Researcher: One residue stands out on this target: a tryptophan on a helix near the end of the chain, a broad aromatic surface in a strongly acidic neighbourhood. The target is a DUF4259 domain-containing protein from Hamadaea, and the sequence may be only one domain of it.
Target sequence: MGTWDAGPFDNDDAADWLDDLASSDPAEWSDIIAETLTTVVDYEDYLEFPEAAEAVAAAAVVASQLPGMAAYSPEVLDDDGELDFSQALRDLAVQALDRVTGEDSEWRELWSDGDDSAFEVVRELRAALAAS
The binder is a 93-residue minibinder, and its starting version is the first incumbent.
Starting binder: SNIIEEVRRRIERTGSERLENVINRFAEYLDKYKNSEDEERRRGRKLMVLLLMNLLRRKLGEYLEEVGGESEEDKELLELVEKMVREYRKAIQ

Predicted starting complex, target first:
């Protein structure tokens, strides 16, 4: 299966997080994204799928504003114009993606039984975020 | 009785939070998949259901290895999970 079904917004946990973000004031988006990412970066125990999926979605939103990454831009956010996420937020997203694909992660365990599509998505997001 | 609920009840008796989380997530995604009107959401839910069944089997295997896996109760749980997986893979293909 390609990346269509394993994309950063394709599971319900990610999609619900995205809908909640879209329903909030755009002025709050950076704070909401930072909180989502920090939750997984700071988590020292077994990381469960819902929180991990939300972090991947948050990282995808941040990465979508980078050159060449507009394919990850979700339509539900299109009405809010171009967004400028800070370097600190991009660095936090890289850290969160490393945590989600690392040890003690339900996200990693679940997708390890599938094809490589979800991991390819994360690698693409991470590469763009790290290069920015 | 519903095979998912029987599996859930037996998993609760194991005391394994990880097994409980996986069966509960499976049941939630399966319910949403069955009730999907949006084809894109339905496809994502189907994939999650399939992967959660794989994860449940792996975590059950890990649990059984940890506890020795020889009791009649352990054998019955394994058989029931395998039956559930076979039935739902066929149903959602």
């Amino acid at each position: 299966m390609g990346t269509w079904d394993a994309g950063p917004f394709d599971n319900d946990d990610a999609a619900d997080w995205l809908d909640d973000l879209a329903s909030s004031d755009p002025a709050e988006w950076s704070d909401i994204i930072a909180e989502t990412l920090t939750t997984v970066v700071d988590y020292e125990d077994y990381l469960e799928f819902p929180e991990a999926a939300e972090a991947v979605a948050a990282a995808a939103v941040v990465a979508s504003q980078l050159p060449g990454m507009a394919a990850y831009s979700p339509e539900v956010l299109d009405d809010d114009g171009e967004l400028d996420f800070s370097q600190a937020l991009r660095d936090l997203a890289v850290q969160a993606l490393d945590r989600v694909t690392g040890e003690d992660s339900e996200w990693r365990e679940l997708w390890s039984d599938g094809d490589d599509s979800a991991f390819e998505v994360v690698r693409e997001l991470r590469a763009a975020l790290a290069a920015s | 009785s519903n095979i998912i609920e029987e599996v859930r009840r037996r998993i609760e008796r194991t005391g394994s939070e990880r097994l409980e989380n996986v069966i509960n997530r499976f049941a939630e995604y399966l319910d949403k998949y069955k009730n999907s009107e949006d084809e894109e959401r339905r496809r994502g839910r189907k994939l999650m259901v399939l992967l959660l069944m794989n994860l449940l089997r792996r975590k059950l295997g890990e649990y059984l290895e940890e506890v020795g896996g020889e009791s009649e109760e352990d054998k019955e749980l394994l058989e029931l999970v395998e039956k559930m997986v076979r039935e739902y893979r066929k149903a959602i293909q």
What faces that tryptophan?

Modeller: The target's Trp111, with Leu110 beside it, meets Leu47, Met48 and Leu51 on the binder's helix 3. Around that greasy patch lie target acids such as Asp5, Asp12, Asp16, Asp19 and Glu109, faced by arginines and lysines on binder helices 2 and 3. Both the complexes and the verdicts on binding come from computer models, not from experiments, so whether any design really binds is unknown.

Researcher: Trial 1 combines three swaps: arginine 18 to leucine, arginine 41 to valine and glycine 44 to glutamine. On helix 2, Arg18 packs on the target's Tyr46. On helix 3, Arg41 forms salt bridges with target Asp12, Asp16 and Asp19, while Gly44 only grazes Asp5 and Asp10. Does this variant still hold onto the target as well as before?

Modeller: No, it is predicted to hold on less well, so the incumbent stays. Leu18 still packs on Tyr46, and Gln44 gains a hydrogen bond to the backbone of Asp5 and packs on Asp10, but Val41 has no steady target contact. Losing a positive charge opposite three acids is the likely cost, though the swaps aren't separated here.

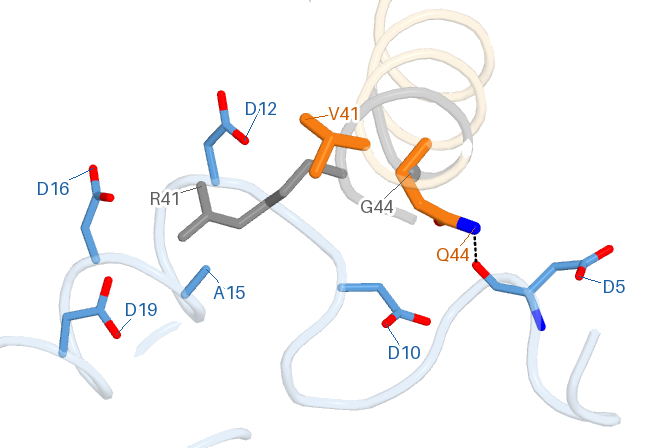
Arginine 41 to valine and glycine 44 to glutamine, with old side chains gray, new ones orange, and target Asp5, Asp10, Asp12, Ala15, Asp16 and Asp19 blue. Each close-up shows one of several predicted models, with close polar atoms joined by dashes; a bond that most other predictions lack is treated as absent in the text.

Researcher: Trial 2 is a single swap on helix 3, leucine 55 to phenylalanine. Leu55 packs on the target's Glu106 and Leu110. Would the complex be more or less stable?

Modeller: Less stable, by prediction, and the incumbent stays. Phe55 keeps both neighbours and adds target Glu109, while the binder's Tyr29 loses its hydrogen bond to the backbone of Asp13. The contacts at position 55 don't explain the decline.

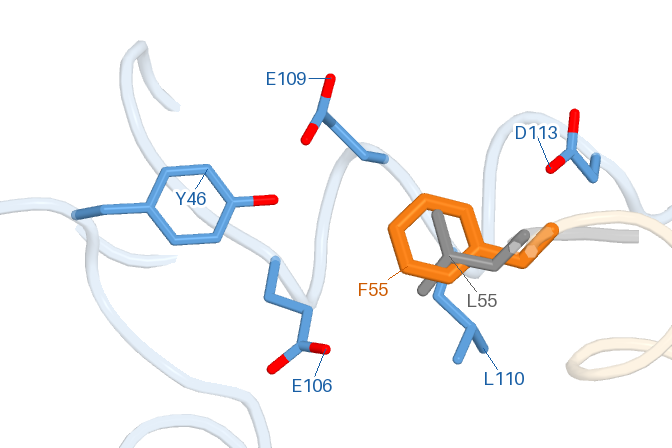
Leucine 55 to phenylalanine, near target Tyr46, Glu106, Glu109, Leu110 and Asp113.

Researcher: Trial 3 has arginine 18 to histidine, tyrosine 29 to phenylalanine and arginine 45 to histidine. Arg18 packs on target Tyr46. Tyr29, on helix 2, packs on Asp12 and hydrogen-bonds to Asp13 and to the backbone of both. Arg45, on helix 3, packs on Asp12 and forms a salt bridge with it. I'm tempted to drop this one; would that mean missing a better binder?

Modeller: No, drop it; predicted binding falls sharply, and the incumbent stays. The model finds no pose it trusts, so there are no new contacts to read. One plausible factor is that phenylalanine lacks the hydroxyl tyrosine uses for hydrogen bonding, but three swaps came together.

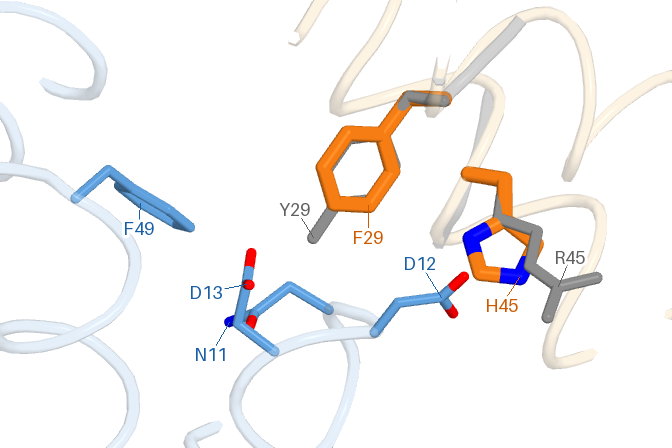
Tyrosine 29 to phenylalanine and arginine 45 to histidine, the variant laid onto the earlier design's pose, near target Asn11, Asp12, Asp13 and Phe49.

Researcher: Trial 4 changes methionine 48 to tyrosine. Met48 sits mid-interface on helix 3, packing on target Asn11, Phe49, Leu110 and Trp111. Is it worth pursuing for binding?

Modeller: No, it is predicted to bind far worse, and the incumbent stays. Tyr48 still packs on Phe49 and Leu110 but loses Asn11 and Trp111, and the binder's Tyr29 loses its hydrogen bonds to the backbone of Asp12 and Asp13. A rigid ring probably suits this spot less well than a flexible methionine.

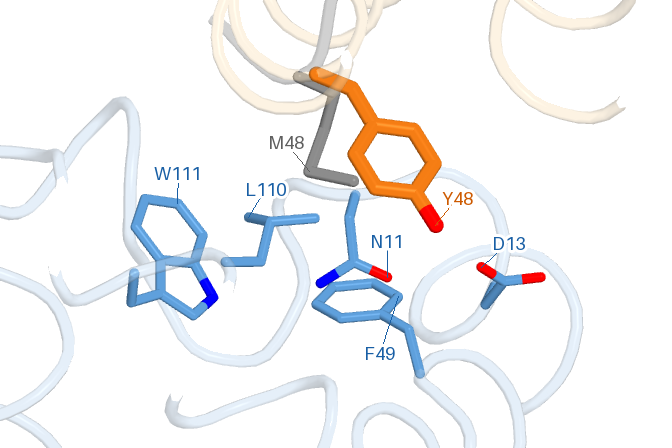
Methionine 48 to tyrosine, near target Asn11, Asp13, Phe49, Leu110 and Trp111.

Researcher: Trial 5 brings valine 22 to aspartate, arginine 45 to proline and leucine 55 to valine. Val22, on helix 2, makes only slight contact with target Glu106; Arg45 has its salt bridge with Asp12; Leu55 packs on Glu106 and Leu110. Does the variant keep its grip?

Modeller: No, the grip is predicted to be much weaker, and the incumbent stays. No reliable pose emerges. Proline tends to disrupt a helix, which may be part of the problem, but the trial can't assign blame.

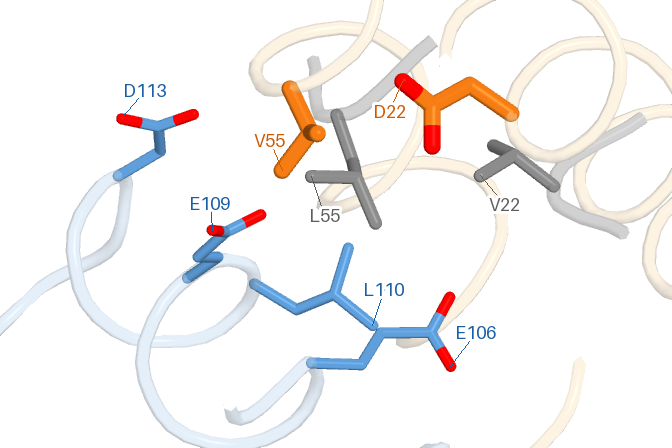
Leucine 55 to valine and valine 22 to aspartate, near target Glu106, Glu109, Leu110 and Asp113.

Researcher: Trial 6 is leucine 47 to glutamine, on helix 3. Leu47 packs on the target's Asp5, Ala6 and Trp111. Does that make the complex more or less stable?

Modeller: More stable, according to the prediction, so this variant becomes the incumbent. Gln47 packs on target Trp4 and Asp5 and hydrogen-bonds to the backbone of Asp5. Elsewhere, Arg18 gains a salt bridge with Asp104, and Leu50 and Leu51 now pack on Trp4, while Tyr29 loses its bond to the backbone of Asp12. A polar side chain probably suits the surroundings of Asp5 better than leucine does.

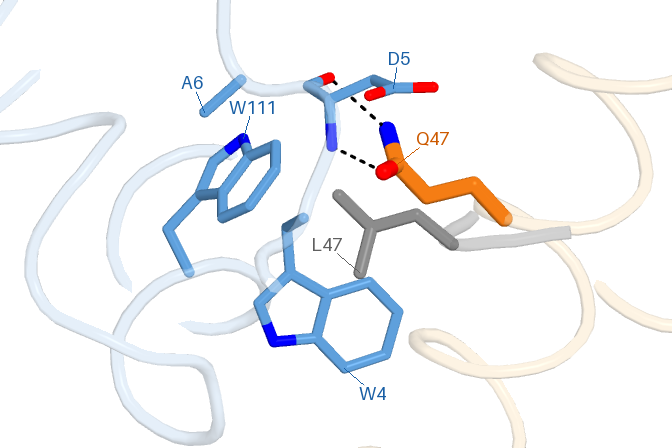
Leucine 47 to glutamine, near target Trp4, Asp5, Ala6 and Trp111.

Researcher: Trial 7 pairs isoleucine 3 to leucine with leucine 55 to phenylalanine. Ile3, on helix 1, has no steady target contact; in this incumbent Leu55 packs on target Glu109 and Leu110. If I leave it out, do I miss a better binder?

Modeller: No, leave it out; binding is predicted to decline, and the incumbent stays. Phe55 packs on Glu106, Glu109 and Leu110, and Leu3 touches nothing. But Arg18 loses its salt bridge with Asp104, and Gln47 its hydrogen bond to the backbone of Asp5. Those lost polar contacts may outweigh the extra packing.

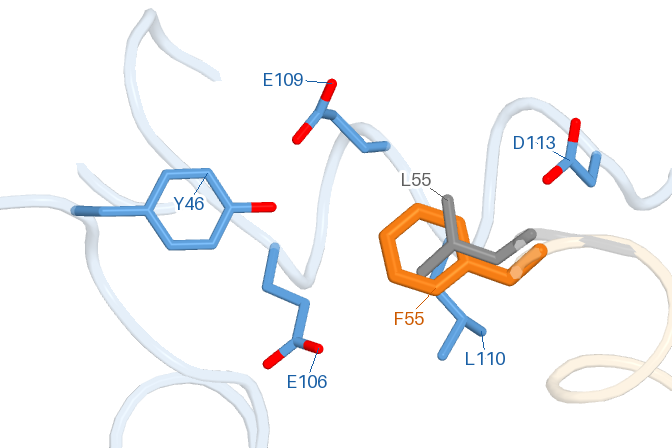
Leucine 55 to phenylalanine, near target Tyr46, Glu106, Glu109, Leu110 and Asp113.

Researcher: Trial 8 has glutamine 47 to tyrosine, leucine 51 to valine and lysine 59 to glutamate, all on helix 3. Gln47 packs on target Trp4 and Asp5 and bonds to the latter's backbone; Leu51 packs on Trp4, Leu110 and Trp111; Lys59 forms a salt bridge with Glu109. Worth pursuing?

Modeller: No, predicted binding is far worse, and the incumbent stays. The modelled pose can't be trusted, so contacts are unreadable. Glutamate 59 would put a negative charge where lysine met target Glu109, a likely source of repulsion, though the other swaps may contribute.

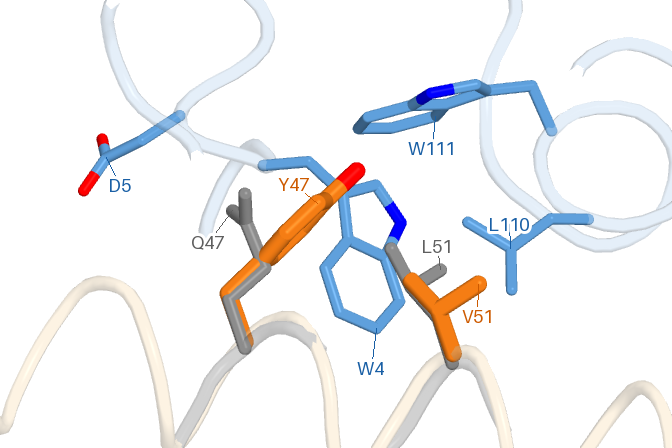
Glutamine 47 to tyrosine and leucine 51 to valine, the variant laid onto the earlier design's pose, near target Trp4, Asp5, Leu110 and Trp111.

Researcher: Trial 9 joins glutamine 47 to asparagine with leucine 55 to isoleucine. Gln47 has the contacts just described with Trp4 and Asp5, and Leu55 packs on target Glu109 and Leu110. Does it hold on as well as the incumbent?

Modeller: No, much less well by prediction, and the incumbent stays. Again there is no dependable pose. Asparagine carries the same amide on a shorter chain, so it may not reach as far, but the swap at 55 is mixed in.

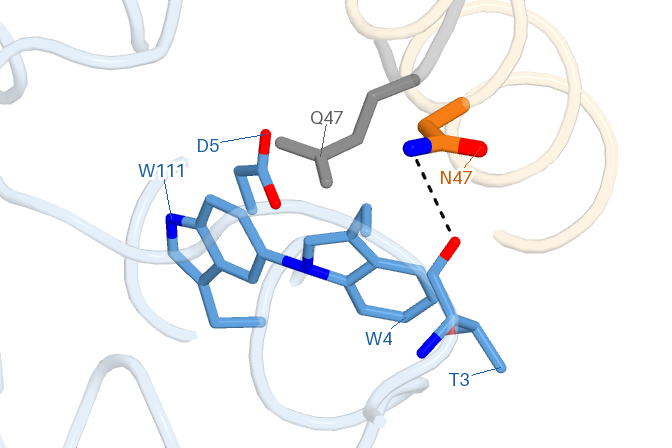
Glutamine 47 to asparagine, near target Thr3, Trp4, Asp5 and Trp111.

Researcher: Trial 10 combines serine 16 to asparagine, leucine 55 to phenylalanine and tyrosine 88 to glutamate. Ser16 is in a loop and Tyr88 on helix 4, neither in steady contact with the target; Leu55 packs on Glu109 and Leu110. More stable or less?

Modeller: More stable, the model predicts, and it becomes the incumbent. Phe55 packs on target Glu106, Glu109 and Leu110, while Asn16 and Glu88 touch nothing. Tyr29 regains the backbone of Asp12 but loses its bond to Asp13, Gln47 trades Trp4 for Trp111, and Arg18 loses Asp104. Phe55 also appears in trials 2 and 7, which fared worse, so it can't take the credit; the contacts leave the gain unexplained.

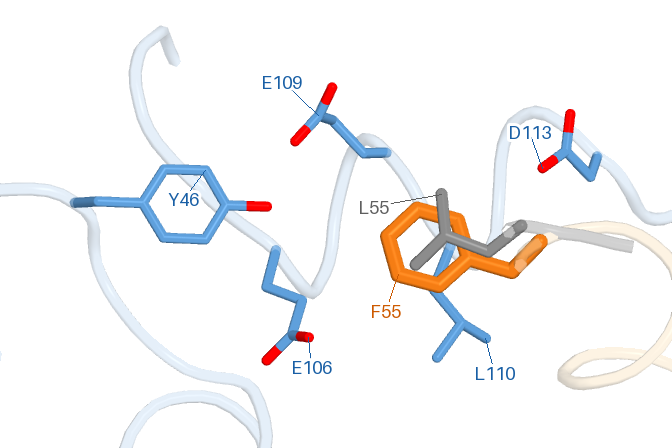
Leucine 55 to phenylalanine, near target Tyr46, Glu106, Glu109, Leu110 and Asp113.

Researcher: Trial 11 tests arginine 41 to valine by itself. Arg41 holds salt bridges with target Asp12, Asp16 and Asp19 and packs on Ala15. Would dropping it cost me a better binder?

Modeller: No, drop it; predicted binding falls steeply, and the incumbent stays. Val41 has no steady target contact. Leu51 gains packing on Asp113, but Arg45 stops packing on Asp12. With only one swap, the inference is fairly direct: an uncharged side chain can't answer three acids.

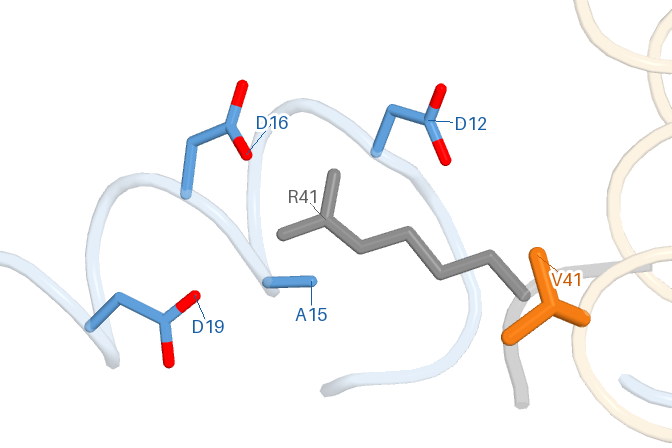
Arginine 41 to valine, near target Asp12, Ala15, Asp16 and Asp19.

Researcher: Trial 12 makes arginine 18 to tryptophan, arginine 41 to asparagine and arginine 43 to histidine. Arg18 packs on target Tyr46, Arg41 has its three salt bridges, and Arg43, on helix 3, packs on Asp5 and forms a salt bridge with it. Is this worth pursuing for binding?

Modeller: No, it is predicted to bind far worse, and the incumbent stays. The model commits to no clear pose. Neutral asparagine at 41 probably hurts, in line with trial 11, but the other two swaps can't be judged.

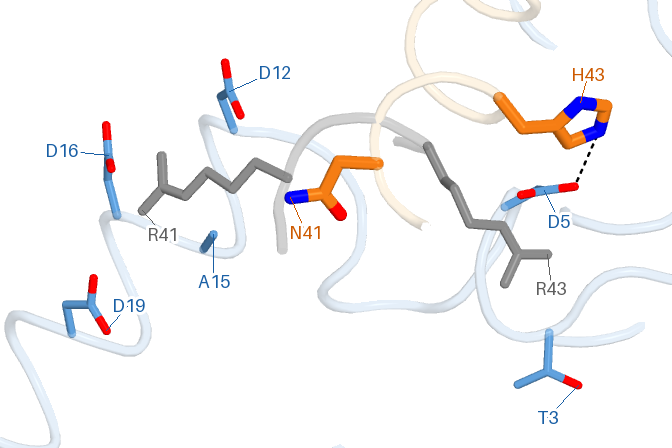
Arginine 41 to asparagine and arginine 43 to histidine, near target Thr3, Asp5, Asp12, Ala15, Asp16 and Asp19.

Researcher: Trial 13 is lysine 32 to tyrosine, on helix 2. Lys32 forms a salt bridge with target Asp12. Does the binder still hold on as well?

Modeller: No, far less well in the prediction, and the incumbent stays. Tyr32 merely brushes Asp12. Tyr29 gains hydrogen bonds to Asp13 and its backbone, without making up the loss. Tyrosine lacks the positive charge for a salt bridge, which is the likely reason.

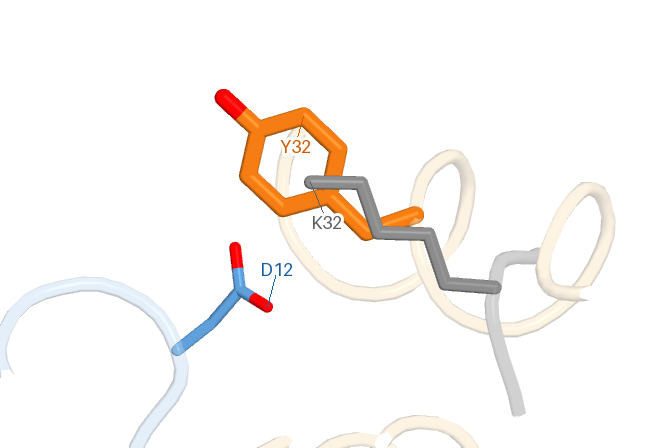
Lysine 32 to tyrosine, near target Asp12.

Researcher: Trial 14 has arginine 18 to glutamate, leucine 52 to aspartate and arginine 58 to valine. Arg18 packs on target Tyr46 and Leu52 on Leu110. Arg58, on helix 3, bonds to the backbone of Glu109, forms salt bridges with Glu109 and Asp113, and packs on Asp113. What happens to stability?

Modeller: The complex is predicted to be far less stable, and the incumbent stays. No pose is convincing enough to interpret. Aspartate 52 would set a charge against greasy Leu110, one likely fault among three swaps.

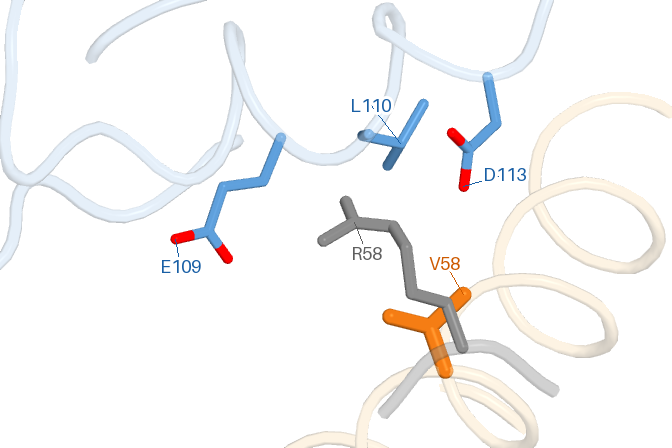
Arginine 58 to valine, near target Glu109, Leu110 and Asp113.

Researcher: Trial 15 changes arginine 41 to glutamate, phenylalanine 55 to serine and arginine 58 to isoleucine. Arg41 and Arg58 have the acidic partners already described; Phe55 packs on target Glu106, Glu109 and Leu110. Can I safely drop it?

Modeller: Yes, drop it; binding is predicted to decline severely, and the incumbent stays. The pose is too uncertain to read. Glutamate 41 would face three aspartates with its own negative charge, so repulsion is likely, though not isolated.

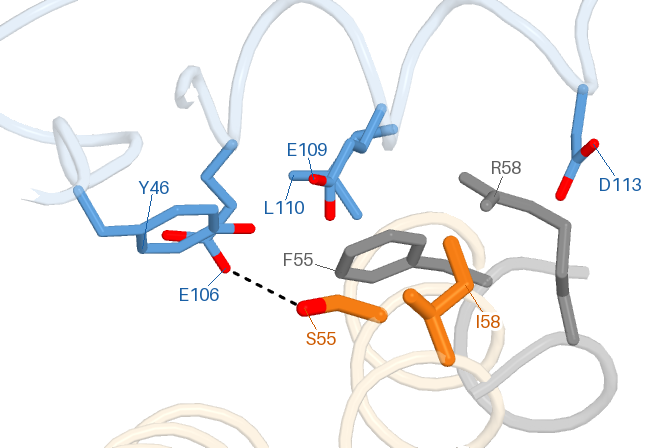
Phenylalanine 55 to serine and arginine 58 to isoleucine, near target Tyr46, Glu106, Glu109, Leu110 and Asp113.

Researcher: Trial 16 pairs arginine 25 to tyrosine with tyrosine 29 to asparagine, both on helix 2. Arg25 packs on target Pro50; Tyr29 packs on Asp12 and bonds to its backbone. Is the variant worth pursuing?

Modeller: No, it is predicted to bind worse, and the incumbent stays. Tyr25 hydrogen-bonds to Asp13 and packs on Asp13, Phe49 and Pro50, but Asn29 has no steady contact. Gln47 loses Trp111, Met48 loses Asn11, and Asn54 loses Asp113. Asparagine is probably too small to replace Tyr29.

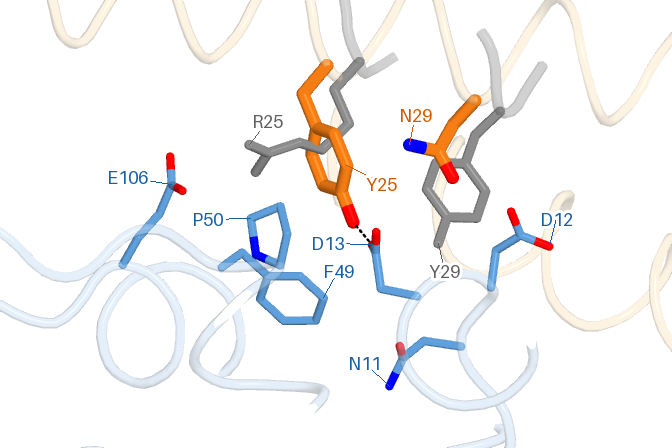
Arginine 25 to tyrosine and tyrosine 29 to asparagine, near target Asn11, Asp12, Asp13, Phe49, Pro50 and Glu106.

Researcher: Trial 17 has arginine 25 to glutamine and lysine 32 to arginine. Arg25 packs on target Pro50, and Lys32 forms its salt bridge with Asp12. Does the grip survive?

Modeller: No, it is predicted to weaken greatly, and the incumbent stays. Yet Gln25 hydrogen-bonds to Glu106, and Arg32 keeps the salt bridge. Tyr29 exchanges the backbone of Asp12 for Asp13, and Gln47 exchanges Trp111 for Trp4 and the backbone of Asp5. These contacts don't explain so large a loss.

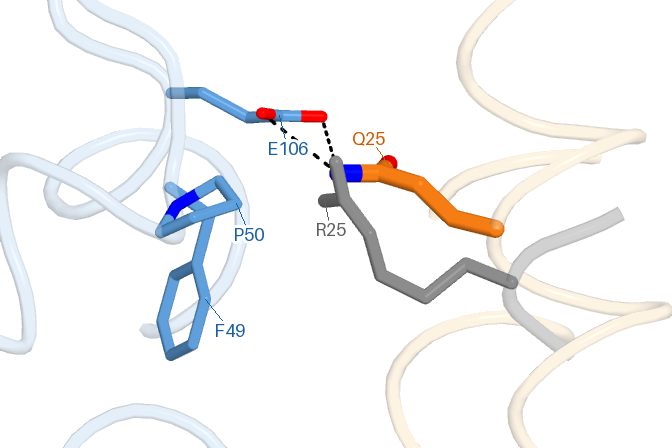
Arginine 25 to glutamine, near target Phe49, Pro50 and Glu106.

Researcher: Trial 18 joins arginine 43 to tyrosine with leucine 51 to valine. Arg43 packs on target Asp5 and forms a salt bridge with it; Leu51 packs on Leu110 and Trp111. More or less stable?

Modeller: More stable, by prediction, and it becomes the incumbent. Tyr43 packs on Asp5 and hydrogen-bonds to it, and Val51 keeps both of its neighbours. Met48 gains Trp111, while Gln47 loses it and Asn54 loses Asp113. The binder's Glu62 also no longer sits close to like-charged Glu109, which may help. Neither swap can be credited alone.

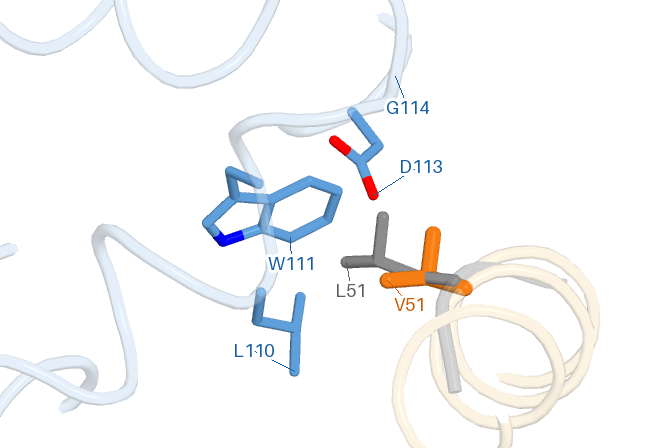
Leucine 51 to valine, near target Leu110, Trp111, Asp113 and Gly114.

Researcher: So which design is best overall?

Modeller: The trial 18 variant, predicted to bind far better than the start. It carries Asn16, Tyr43, Gln47, Val51, Phe55 and Glu88.
Final binder: SNIIEEVRRRIERTGNERLENVINRFAEYLDKYKNSEDEERRYGRKQMVLVLMNFLRRKLGEYLEEVGGESEEDKELLELVEKMVREERKAIQ

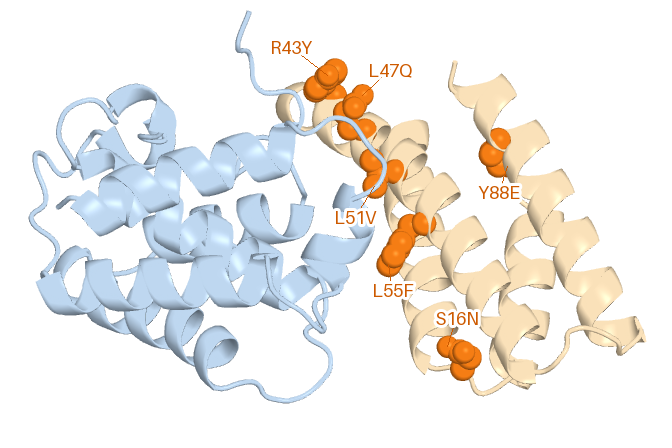
The whole final complex, target pale blue and binder pale orange, with the side chains that differ from the start as orange spheres.

Researcher: What does this target want from a binder?

Modeller: The predictions favor positive charge against its acids. Arg41 is the clearest case: valine alone costs a great deal, and every other replacement there sits in a losing trial. Lys32 should stay positive and not become tyrosine; arginine there remains unresolved. Arg45, Arg58 and Lys59 also face acids, and every trial replacing them fares worse, though always alongside other swaps. Arg25 looks worth keeping on the same mixed evidence, and Arg18 too.

Researcher: And the greasy patch?

Modeller: Around Leu110 and Trp111, the predictions favor Met48 over tyrosine, and keeping Leu52 rather than aspartate. Val51 works in the final design, but its own effect is unknown. Phe55 is context-dependent: worse alone on the start, yet present in the best design. Near Asp5, glutamine beats leucine at 47, and tyrosine is accepted at 43, so not every spot there needs a charge. Tyr29 seems best left as tyrosine, for its contacts with Asp12. Above all, avoid acidic side chains facing the target's acids, and avoid stripping away the arginines and lysines that answer them.